Q: The target is a DUF6457 domain-containing protein from Micromonosporaceae: MTTTLDDWTTAVCAELGLDAAQVPVPALLDLTRSVAHQVLRPGAPIAAYLLGIAVGRGAEPAEAANRLRDLVANWPVQLGSEGPGDTRA

The starting antibody Fv, numbered sequentially along each chain, is: VH: EVQLVQSGAEVKKPGSSVKVSCKASGGTLSSSYISWVRQAPGQGLEWMGGIIPLFDDANYAQKFQGRVTITADESTSTAYMELSSLRSEDTAVYYCARLNQKHVSGEFSSWGQGTLVTVSS VL: NFMLTQPHSVSESPGKTVTISCTRSSGSKISWSLYWYQQRPGSAPTTVIYRGDKRPSGVPDRFSGSIDSSSNSASLTISGLKTEDEADYYCQSFDTSLSERVFGGGTKLTVL

Co-folded model of the target and the binder:
């Protein structure tokens, strides 16, 4: 049987003592995909981790996520001839 | 329900430091956010900072940056707040408080009993 | 940081209704990251409202919260006042840009 994203998320939440029903999976996937495409791929897991820290400190999840979406939307288009596949900062 | 028990009252001289402890019983601190809030006599509540012990991630109110250090010891389920360069206006009751770790609700679900720190010559 | 302004004191008779305001300073909008705490003398605070209008288990339904974006304020309303409601009340919000918590100055409620 193939592991589903729901199976993985449920297992992680159990390990960390979190409620899987509270995980906004579609919104997280949207945000991290946008970061990967507009900023750079390694930035996606970093953005997710930092969002988790902000919410863990007490930020309202939708507000914090919206701030990151705005940051991505306003991120400068990267132009350059350096290394293949790189987004130049 | 996690209960938070704080260390006892302290009397300090100006210029010294104080370290207040906050021990969790009936649970762990690791994935919780543990915050420190103080209240000077007759005054309101003032947030100082907090820590997520699991990540060793501490953050501080700008007013206290450089004077406060918040740490946690997961093996003893204890958080600590150390305030240095004490002044008379630091005389207050210091509370630890814990965010609800199972829900993203943002409120302090439990509070310690408070620790009176008196700074006098 | 923004500031949260509360009246210093309010009073009302048993059985009546009181509203305590919490106004956020200009330059940023009030958010649903808004909490109300009750503190009786000599005791630690306890939560009476979270996320603007929600009650923790065990808090009577005569306590209610609301957000008014047009006045950039939150309100705590206590109906059917009882003498046991006499306490200090604090609003608190979260500053996402600084990852800091901001408390209002507190309101002393007297039930006469």
């Amino acid at each position: 049987m193939t592991t589903t994203l729901d199976d993985w998320t449920t297992a992680v939440c159990a390990e960390l003592g979190l409620d899987a029903a509270q995980v906004p999976v579609p919104a997280l996937l949207d945000l991290t995909r946008s970061v990967a495409h507009q900023v750079l791929r390694p930035g996606a897991p970093i953005a997710a981790y930092l969002l988790g820290i902000a919410v863990g400190r007490g930020a309202e999840p939708a507000e914090a996520a919206n701030r990151l979406r705005d940051l991505v939307a306003n991120w400068p288009v990267q132009l350059g001839s350096e290394g293949p596949g790189d987004t130049r900062a | 329900e996690v209960q938070l028990v704080q260390s006892g009252a302290e009397v300090k001289k100006p210029g010294s430091s104080v370290k207040v402890s906050c021990k969790a019983s009936g649970g762990t601190l690791s994935s919780s956010y543990i915050s420190w809030v103080r209240q000077a006599p007759g005054q309101g509540l003032e947030w100082m900072g907090g820590i997520i012990p699991l990540f060793d991630d501490a953050n501080y109110a700008q007013k206290f940056q450089g004077r406060v250090t918040i740490t946690a010891d997961e093996s003893t389920s204890t958080a600590y707040m150390e305030l240095s360069s004490l002044r008379s206006e630091d005389t207050a009751v210091y509370y630890c408080a814990r965010l609800n770790q199972k829900h993203v609700s943002g409120e302090f679900s439990s509070w310690g009993q408070g620790t009176l720190v008196t700074v006098s010559s | 940081n923004f500031m949260l302004t509360q009246p210093h004191s309010v009073s009302e008779s048993p059985g009546k209704t009181v509203t305590i305001s919490c106004t956020r300073s200009s330059g940023s909008k009030i958010s649903w990251s808004l909490y109300w705490y009750q503190q009786r003398p000599g005791s630690a605070p306890t939560t009476v409202i979270y996320r603007g209008d929600k009650r923790p288990s065990g808090v009577p339904d005569r306590f209610s919260g609301s957000i008014d974006s047009s006045s950039n304020s939150a309100s705590l309303t206590i109906s059917g006042l009882k003498t046991e409601d006499e306490a200090d009340y604090y609003c608190q919000s979260f500053d996402t840009s600084l990852s800091e918590r901001v408390f209002g100055g507190g309101t002393k409620l007297t039930v006469l």

A: Every structure and binding outcome here comes from computation rather than experiment.

Q: Does heavy-chain Lys102→His / light-chain Arg51→Tyr make the antibody bind better?

A: No, predicted binding stays about the same. In CDR-H3, lysine grazes target Asp19, while histidine grazes Asp19 and Gln22. In CDR-L2, tyrosine gives up arginine's salt bridge to target Glu60 and finds no stable contact, suggesting that the bridge is dispensable here. The starting design remains the template, the best so far on which each variant is built.

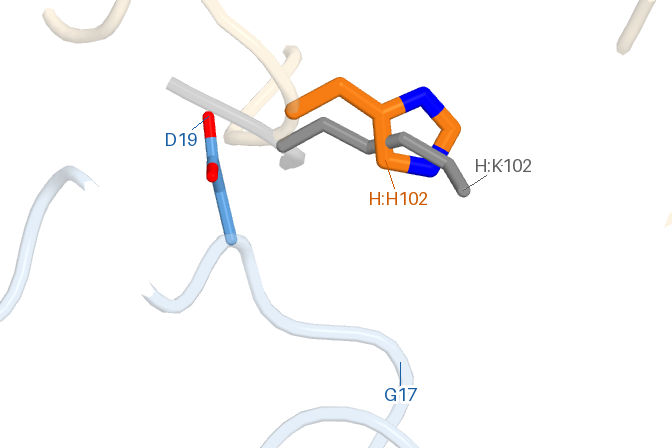
Heavy-chain Lys102→His near target Gly17 and Asp19, with the old side chain gray, the new one orange and target residues blue. Here and below, any dashes link polar atoms that lie close in one sampled model; the text follows the consensus of the predictions, so the two can differ.

Q: Is heavy-chain Asp57→Asn / Asn59→Leu a gain, a loss or a wash?

A: A large predicted loss. In the template's CDR-H2, Asp57 rests against target Ile53 and forms a salt bridge with target Arg57, which heavy-chain Asn59 also touches. The variant cannot be placed reliably on the target. Losing the negative charge is a plausible cause, though either swap could contribute.

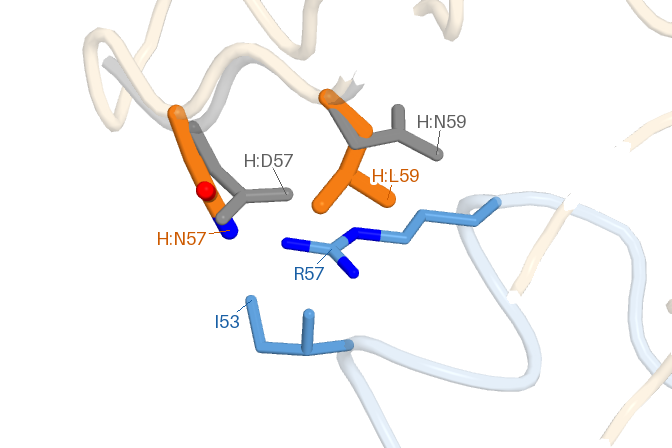
Heavy-chain Asp57→Asn / Asn59→Leu laid onto the template's pose, with target Ile53 and Arg57.

Q: Could heavy-chain Asp57→Gln alone cost the antibody some grip?

A: Yes, the predicted grip loosens sharply, and no convincing bound arrangement emerges. Glutamine can form hydrogen bonds, but it is longer than aspartate and neutral. Target Arg57 therefore seems to need a short, negatively charged partner here.

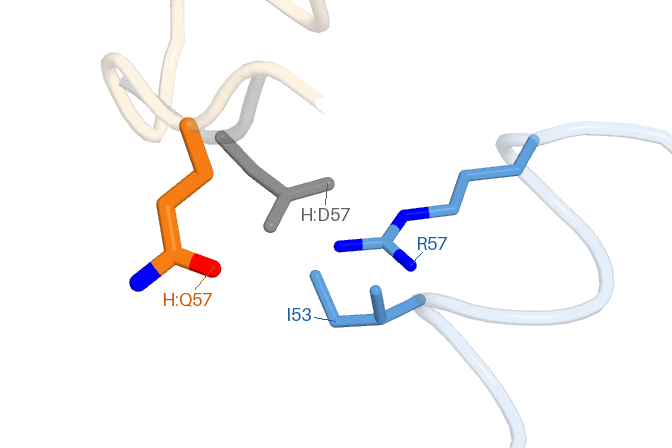
Heavy-chain Asp57→Gln laid onto the template's pose, with target Ile53 and Arg57.

Q: How does heavy-chain Phe55→Ile compare with the template?

A: It is predicted to outperform it, and becomes the new template. Phenylalanine in CDR-H2 lies against target Tyr49 and Ile53. Isoleucine keeps only Ile53, and heavy-chain Asp57 loses its own contact with that residue. These losses don't explain the gain, though a smaller hydrophobic side chain may fit the helix more comfortably.

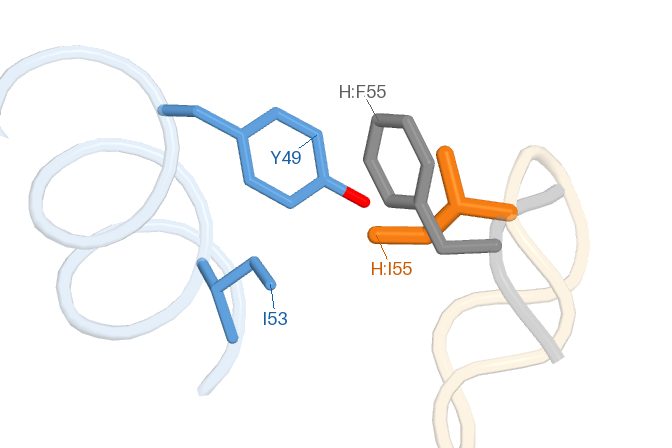
Heavy-chain Phe55→Ile beside target Tyr49 and Ile53.

Q: Does heavy-chain Gln101→Leu improve binding?

A: No, it is predicted to bind worse. Both residues sit against target Gly56 from CDR-H3, but only glutamine hydrogen-bonds to its backbone, since leucine's side chain has no polar group. Light-chain Thr96 also loses its hydrogen bond to target Glu63. The missing bonds probably account for the drop.

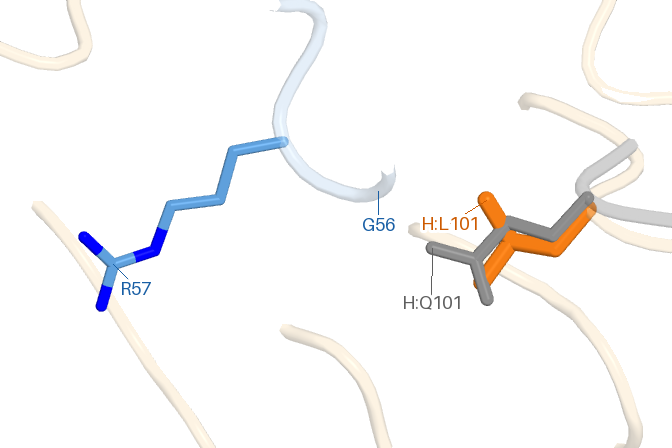
Heavy-chain Gln101→Leu beside target Gly56 and Arg57.

Q: Light-chain Ser97→Asp / Arg101→Lys: gain, loss or wash?

A: A large loss in the predictions, with no dependable placement on the target. In the template's CDR-L3, Ser97 only brushes target Arg67, while Arg101 hydrogen-bonds to the backbone of target Arg57. Lysine keeps the charge but may lack arginine's reach and bonding geometry. Its effect cannot be separated from the aspartate's.

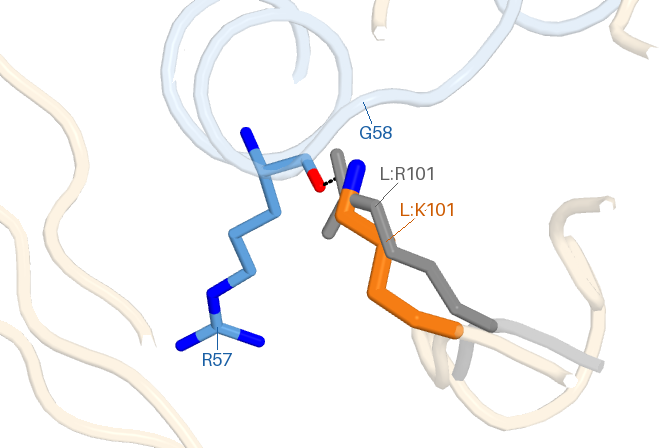
Light-chain Arg101→Lys beside target Arg57 and Gly58.

Q: Could light-chain Phe94→Leu / Thr96→Pro weaken the hold?

A: Yes, the modelled hold weakens. In CDR-L3, Phe94 covers target Arg57, Gly58 and Ala59, whereas leucine misses Arg57. Thr96 hydrogen-bonds to target Glu63 and leans on target Arg67, whereas proline, lacking a hydroxyl, merely skims Glu63. Both swaps thin the interface, so either may be responsible.

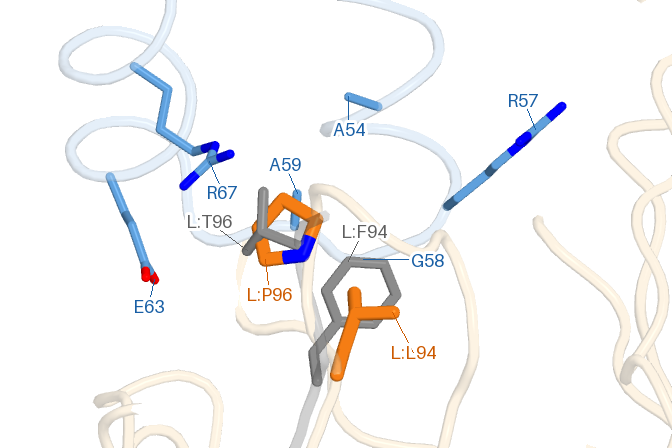
Light-chain Phe94→Leu / Thr96→Pro with target Arg57, Gly58, Ala59, Glu63 and Arg67.

Q: How does heavy-chain Ile55→Tyr / Asp57→Tyr measure up?

A: It is expected to fall far below the template. The swaps replace the isoleucine against target Ile53 and the aspartate paired with target Arg57, and the resulting complex is too uncertain to read contacts from. Removing that charge again looks harmful, though the bulky rings may also crowd the helix.

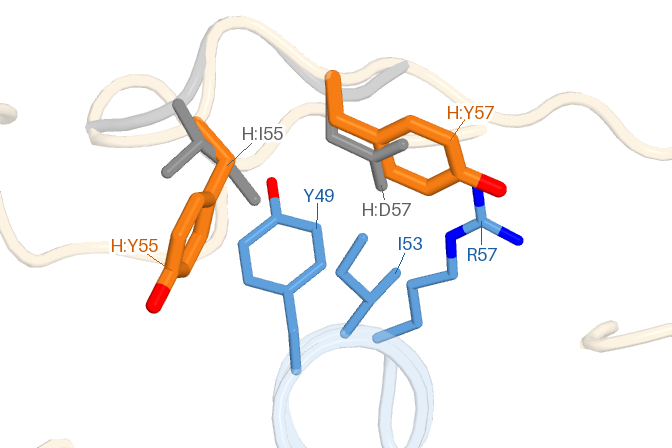
Heavy-chain Ile55→Tyr / Asp57→Tyr laid onto the template's pose, with target Tyr49, Ile53 and Arg57.

Q: Does heavy-chain Gln101→Leu / light-chain Arg101→Trp make it bind better?

A: Yes, predicted binding goes up, and both swaps enter the template. Leucine again touches target Gly56 without glutamine's hydrogen bond. Tryptophan keeps arginine's bond to the target Arg57 backbone and adds packing against Gly58. Elsewhere, light-chain Ser31 gains a hydrogen bond to target Glu63, light-chain Ser33 gains one to the Gly58 backbone, and light-chain Thr96 meets target Ala59.

Since the leucine alone is unfavorable, the credit appears to belong to tryptophan. Its flat ring can both donate a hydrogen bond and cover the backbone that glycine leaves exposed.

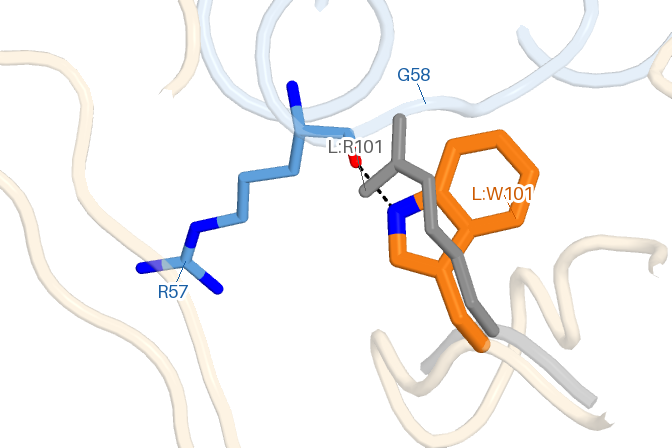
Light-chain Arg101→Trp beside target Arg57 and Gly58.

Q: Gain, loss or wash for heavy-chain Asn59→Ser / light-chain Trp101→Ser?

A: A steep computed loss, leaving no trustworthy bound structure. In the template, asparagine rests on target Arg57, while tryptophan bonds to that residue's backbone and covers Gly58. Serines are probably too small to fill these spaces, but the blame cannot be divided between them.

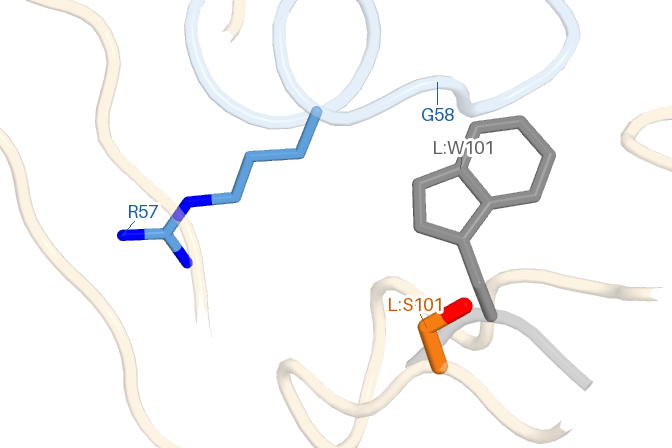
Light-chain Trp101→Ser beside target Arg57 and Gly58.

Q: Could heavy-chain Ser105→Ala / light-chain Ser31→Lys cost some grip?

A: Yes, the grip is predicted to loosen. Alanine loses only a faint contact with target Val55. In CDR-L1, lysine trades serine's hydrogen bond to target Glu63 for packing against Glu60. Heavy-chain Val104 gains contact with target Pro61, but heavy-chain Ser31 and light-chain Ser33 lose their bonds to the target backbone at Leu16 and Gly58, respectively. The lost bonds may outweigh the new packing.

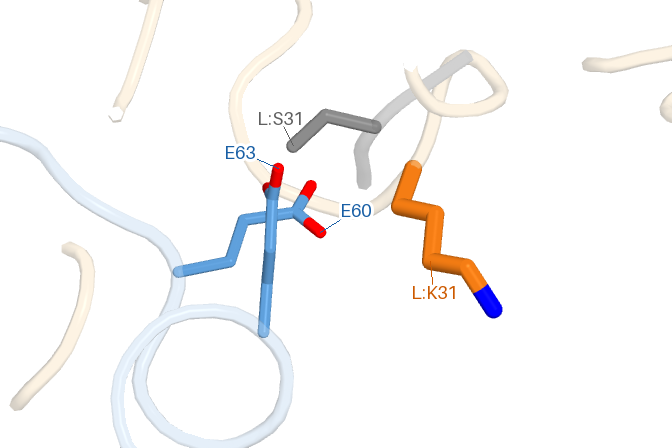
Light-chain Ser31→Lys beside target Glu60 and Glu63.

Q: Where does heavy-chain Ile55→Leu stand against the template?

A: It is predicted to roughly match it, so isoleucine stays. Isoleucine sits against target Ile53, while leucine only grazes Tyr49 and Ile53. A medium aliphatic side chain seems sufficient here, even without close packing.

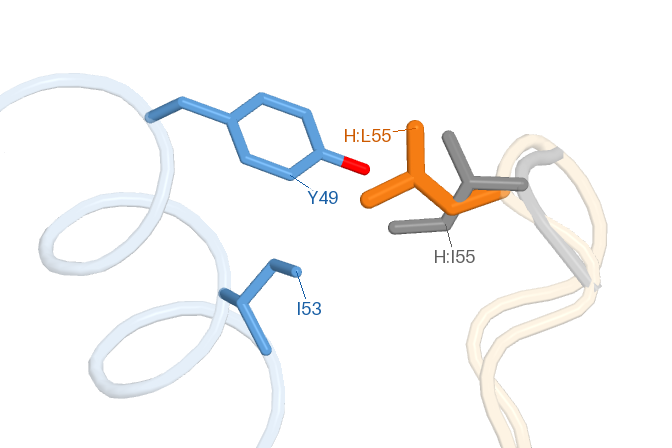
Heavy-chain Ile55→Leu beside target Tyr49 and Ile53.

Q: Does heavy-chain Ile52→Asn / light-chain Ser33→Tyr strengthen binding?

A: No, modelled binding is far worse. Isoleucine in CDR-H2 covers target Gly56, whereas asparagine makes no lasting contact. Tyrosine in CDR-L1 lies against target Glu60 and Pro61 but gives up serine's bond to the Gly58 backbone. Light-chain Ser31 switches from target Glu63 to Glu60, and heavy-chain contacts with target Leu16 and Leu18 disappear. Together, the swaps seem to disturb the fit around the glycines.

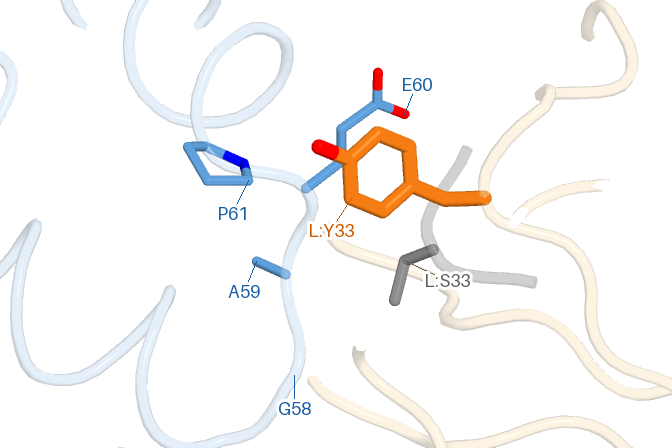
Light-chain Ser33→Tyr with target Gly58, Ala59, Glu60 and Pro61.

Q: Is heavy-chain Tyr33→Asn / light-chain Thr96→Asp a gain, a loss or a wash?

A: A predicted gain, and both swaps join the template. In CDR-H1, tyrosine's packing against target Arg57 gives way to asparagine's hydrogen bond with the Gly56 backbone. Aspartate drops threonine's contacts with target Ala59 and Glu63, but stays against Arg67, adding a salt bridge and a hydrogen bond through its own backbone.

The backbone of light-chain Trp32 also bonds to target Glu63, while light-chain Ser99 loses a bond to target Arg57. Either swap's new polar pairing could drive the improvement.

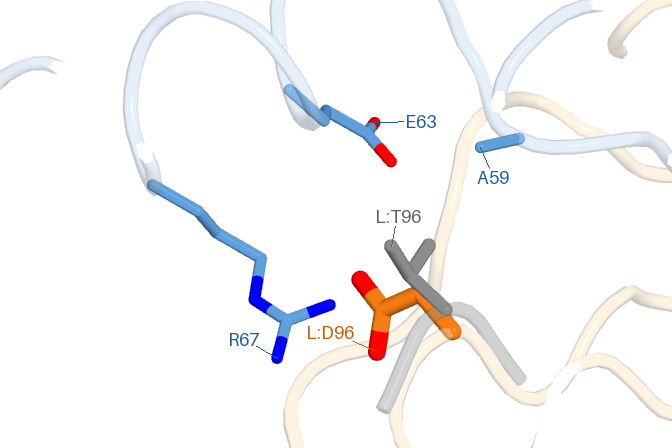
Light-chain Thr96→Asp with target Ala59, Glu63 and Arg67.

Q: Could heavy-chain Ser105→Asp / light-chain Asp96→Trp loosen the hold?

A: Yes, the computed hold loosens. Heavy-chain position 105 merely shifts from brushing target Pro61 to brushing Gln22. Tryptophan spreads over target Ala59, Glu63, Ala64 and Arg67 and hydrogen-bonds to Glu63, but sacrifices the Arg67 salt bridge. Light-chain Arg51 loses its bridge to target Glu60, and light-chain Ser33 moves its bond from the Gly58 backbone to Glu60's. Broader packing apparently fails to compensate.

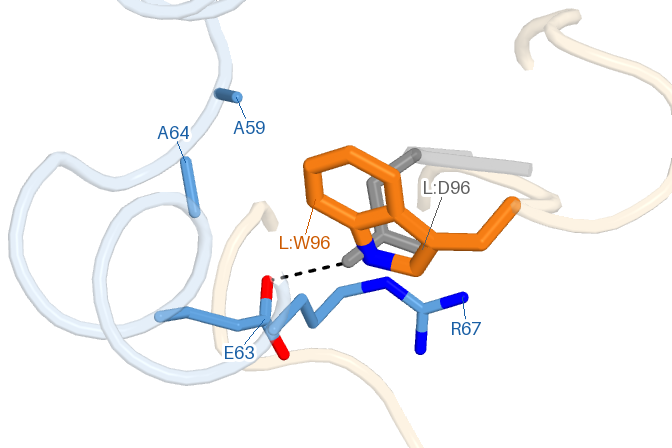
Light-chain Asp96→Trp with target Ala59, Glu63, Ala64 and Arg67.

Q: How does heavy-chain Asn59→Asp / light-chain Phe94→Leu compare?

A: It is predicted to underperform the template by a wide margin. Aspartate keeps asparagine's contact with target Arg57 and adds a salt bridge, but leucine loses target Arg57 and Gly58, retaining only Ala59. Light-chain Ser33 again shifts its bond to target Glu60, light-chain Tyr35 takes up the Gly58 backbone, and light-chain Arg51 loses its bridge. Both variants containing this leucine fare worse, which suggests that the ring matters, although neither isolates it.

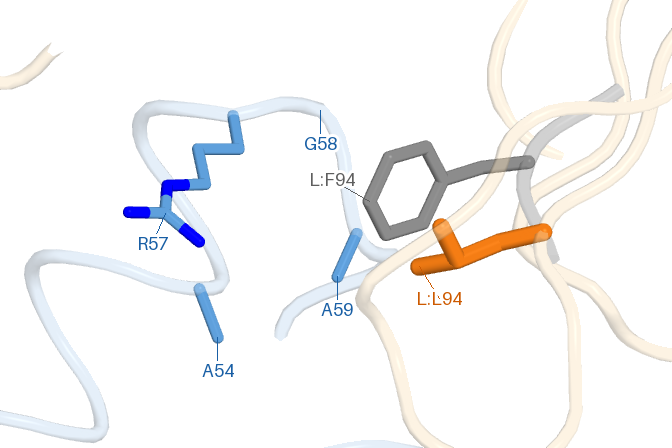
Light-chain Phe94→Leu with target Ala54, Arg57, Gly58 and Ala59.

Q: Which design comes out best overall?

A: The one carrying heavy-chain Tyr33→Asn / Phe55→Ile / Gln101→Leu and light-chain Thr96→Asp / Arg101→Trp. It is predicted to bind far better than the start, with moderate confidence in the modelled interface.

Its sequence is: VH: EVQLVQSGAEVKKPGSSVKVSCKASGGTLSSSNISWVRQAPGQGLEWMGGIIPLIDDANYAQKFQGRVTITADESTSTAYMELSSLRSEDTAVYYCARLNLKHVSGEFSSWGQGTLVTVSS VL: NFMLTQPHSVSESPGKTVTISCTRSSGSKISWSLYWYQQRPGSAPTTVIYRGDKRPSGVPDRFSGSIDSSSNSASLTISGLKTEDEADYYCQSFDDSLSEWVFGGGTKLTVL

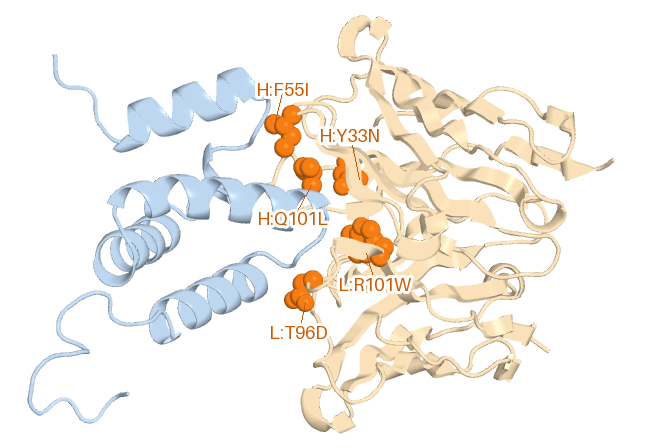
The final complex, with the target pale blue, the antibody pale orange and side chains that differ from the start as orange spheres.

Q: What does this target want from a binder?

A: The predictions favor a close fit around target Gly56, Arg57 and Gly58, where a helix runs into a loop. The clearest preferences are heavy-chain Asp57 to pair with the arginine, light-chain Trp101 to bond to and cover the backbone, and a medium aliphatic residue at heavy-chain position 55 near target Ile53.

Paired swaps give more tentative support to hydrophobic heavy-chain Ile52, aromatic light-chain Phe94, hydrogen bonding from heavy-chain Asn33 and light-chain Ser31 and Ser33, and acidic light-chain Asp96 facing target Arg67.

The predictions disfavor neutralizing heavy-chain Asp57 and, less certainly, shrinking light-chain Phe94 or Trp101, or putting bulky residues at light-chain positions 31, 33 and 96. An extra salt bridge or wider packing does not guarantee a predicted gain when the central fit is disturbed.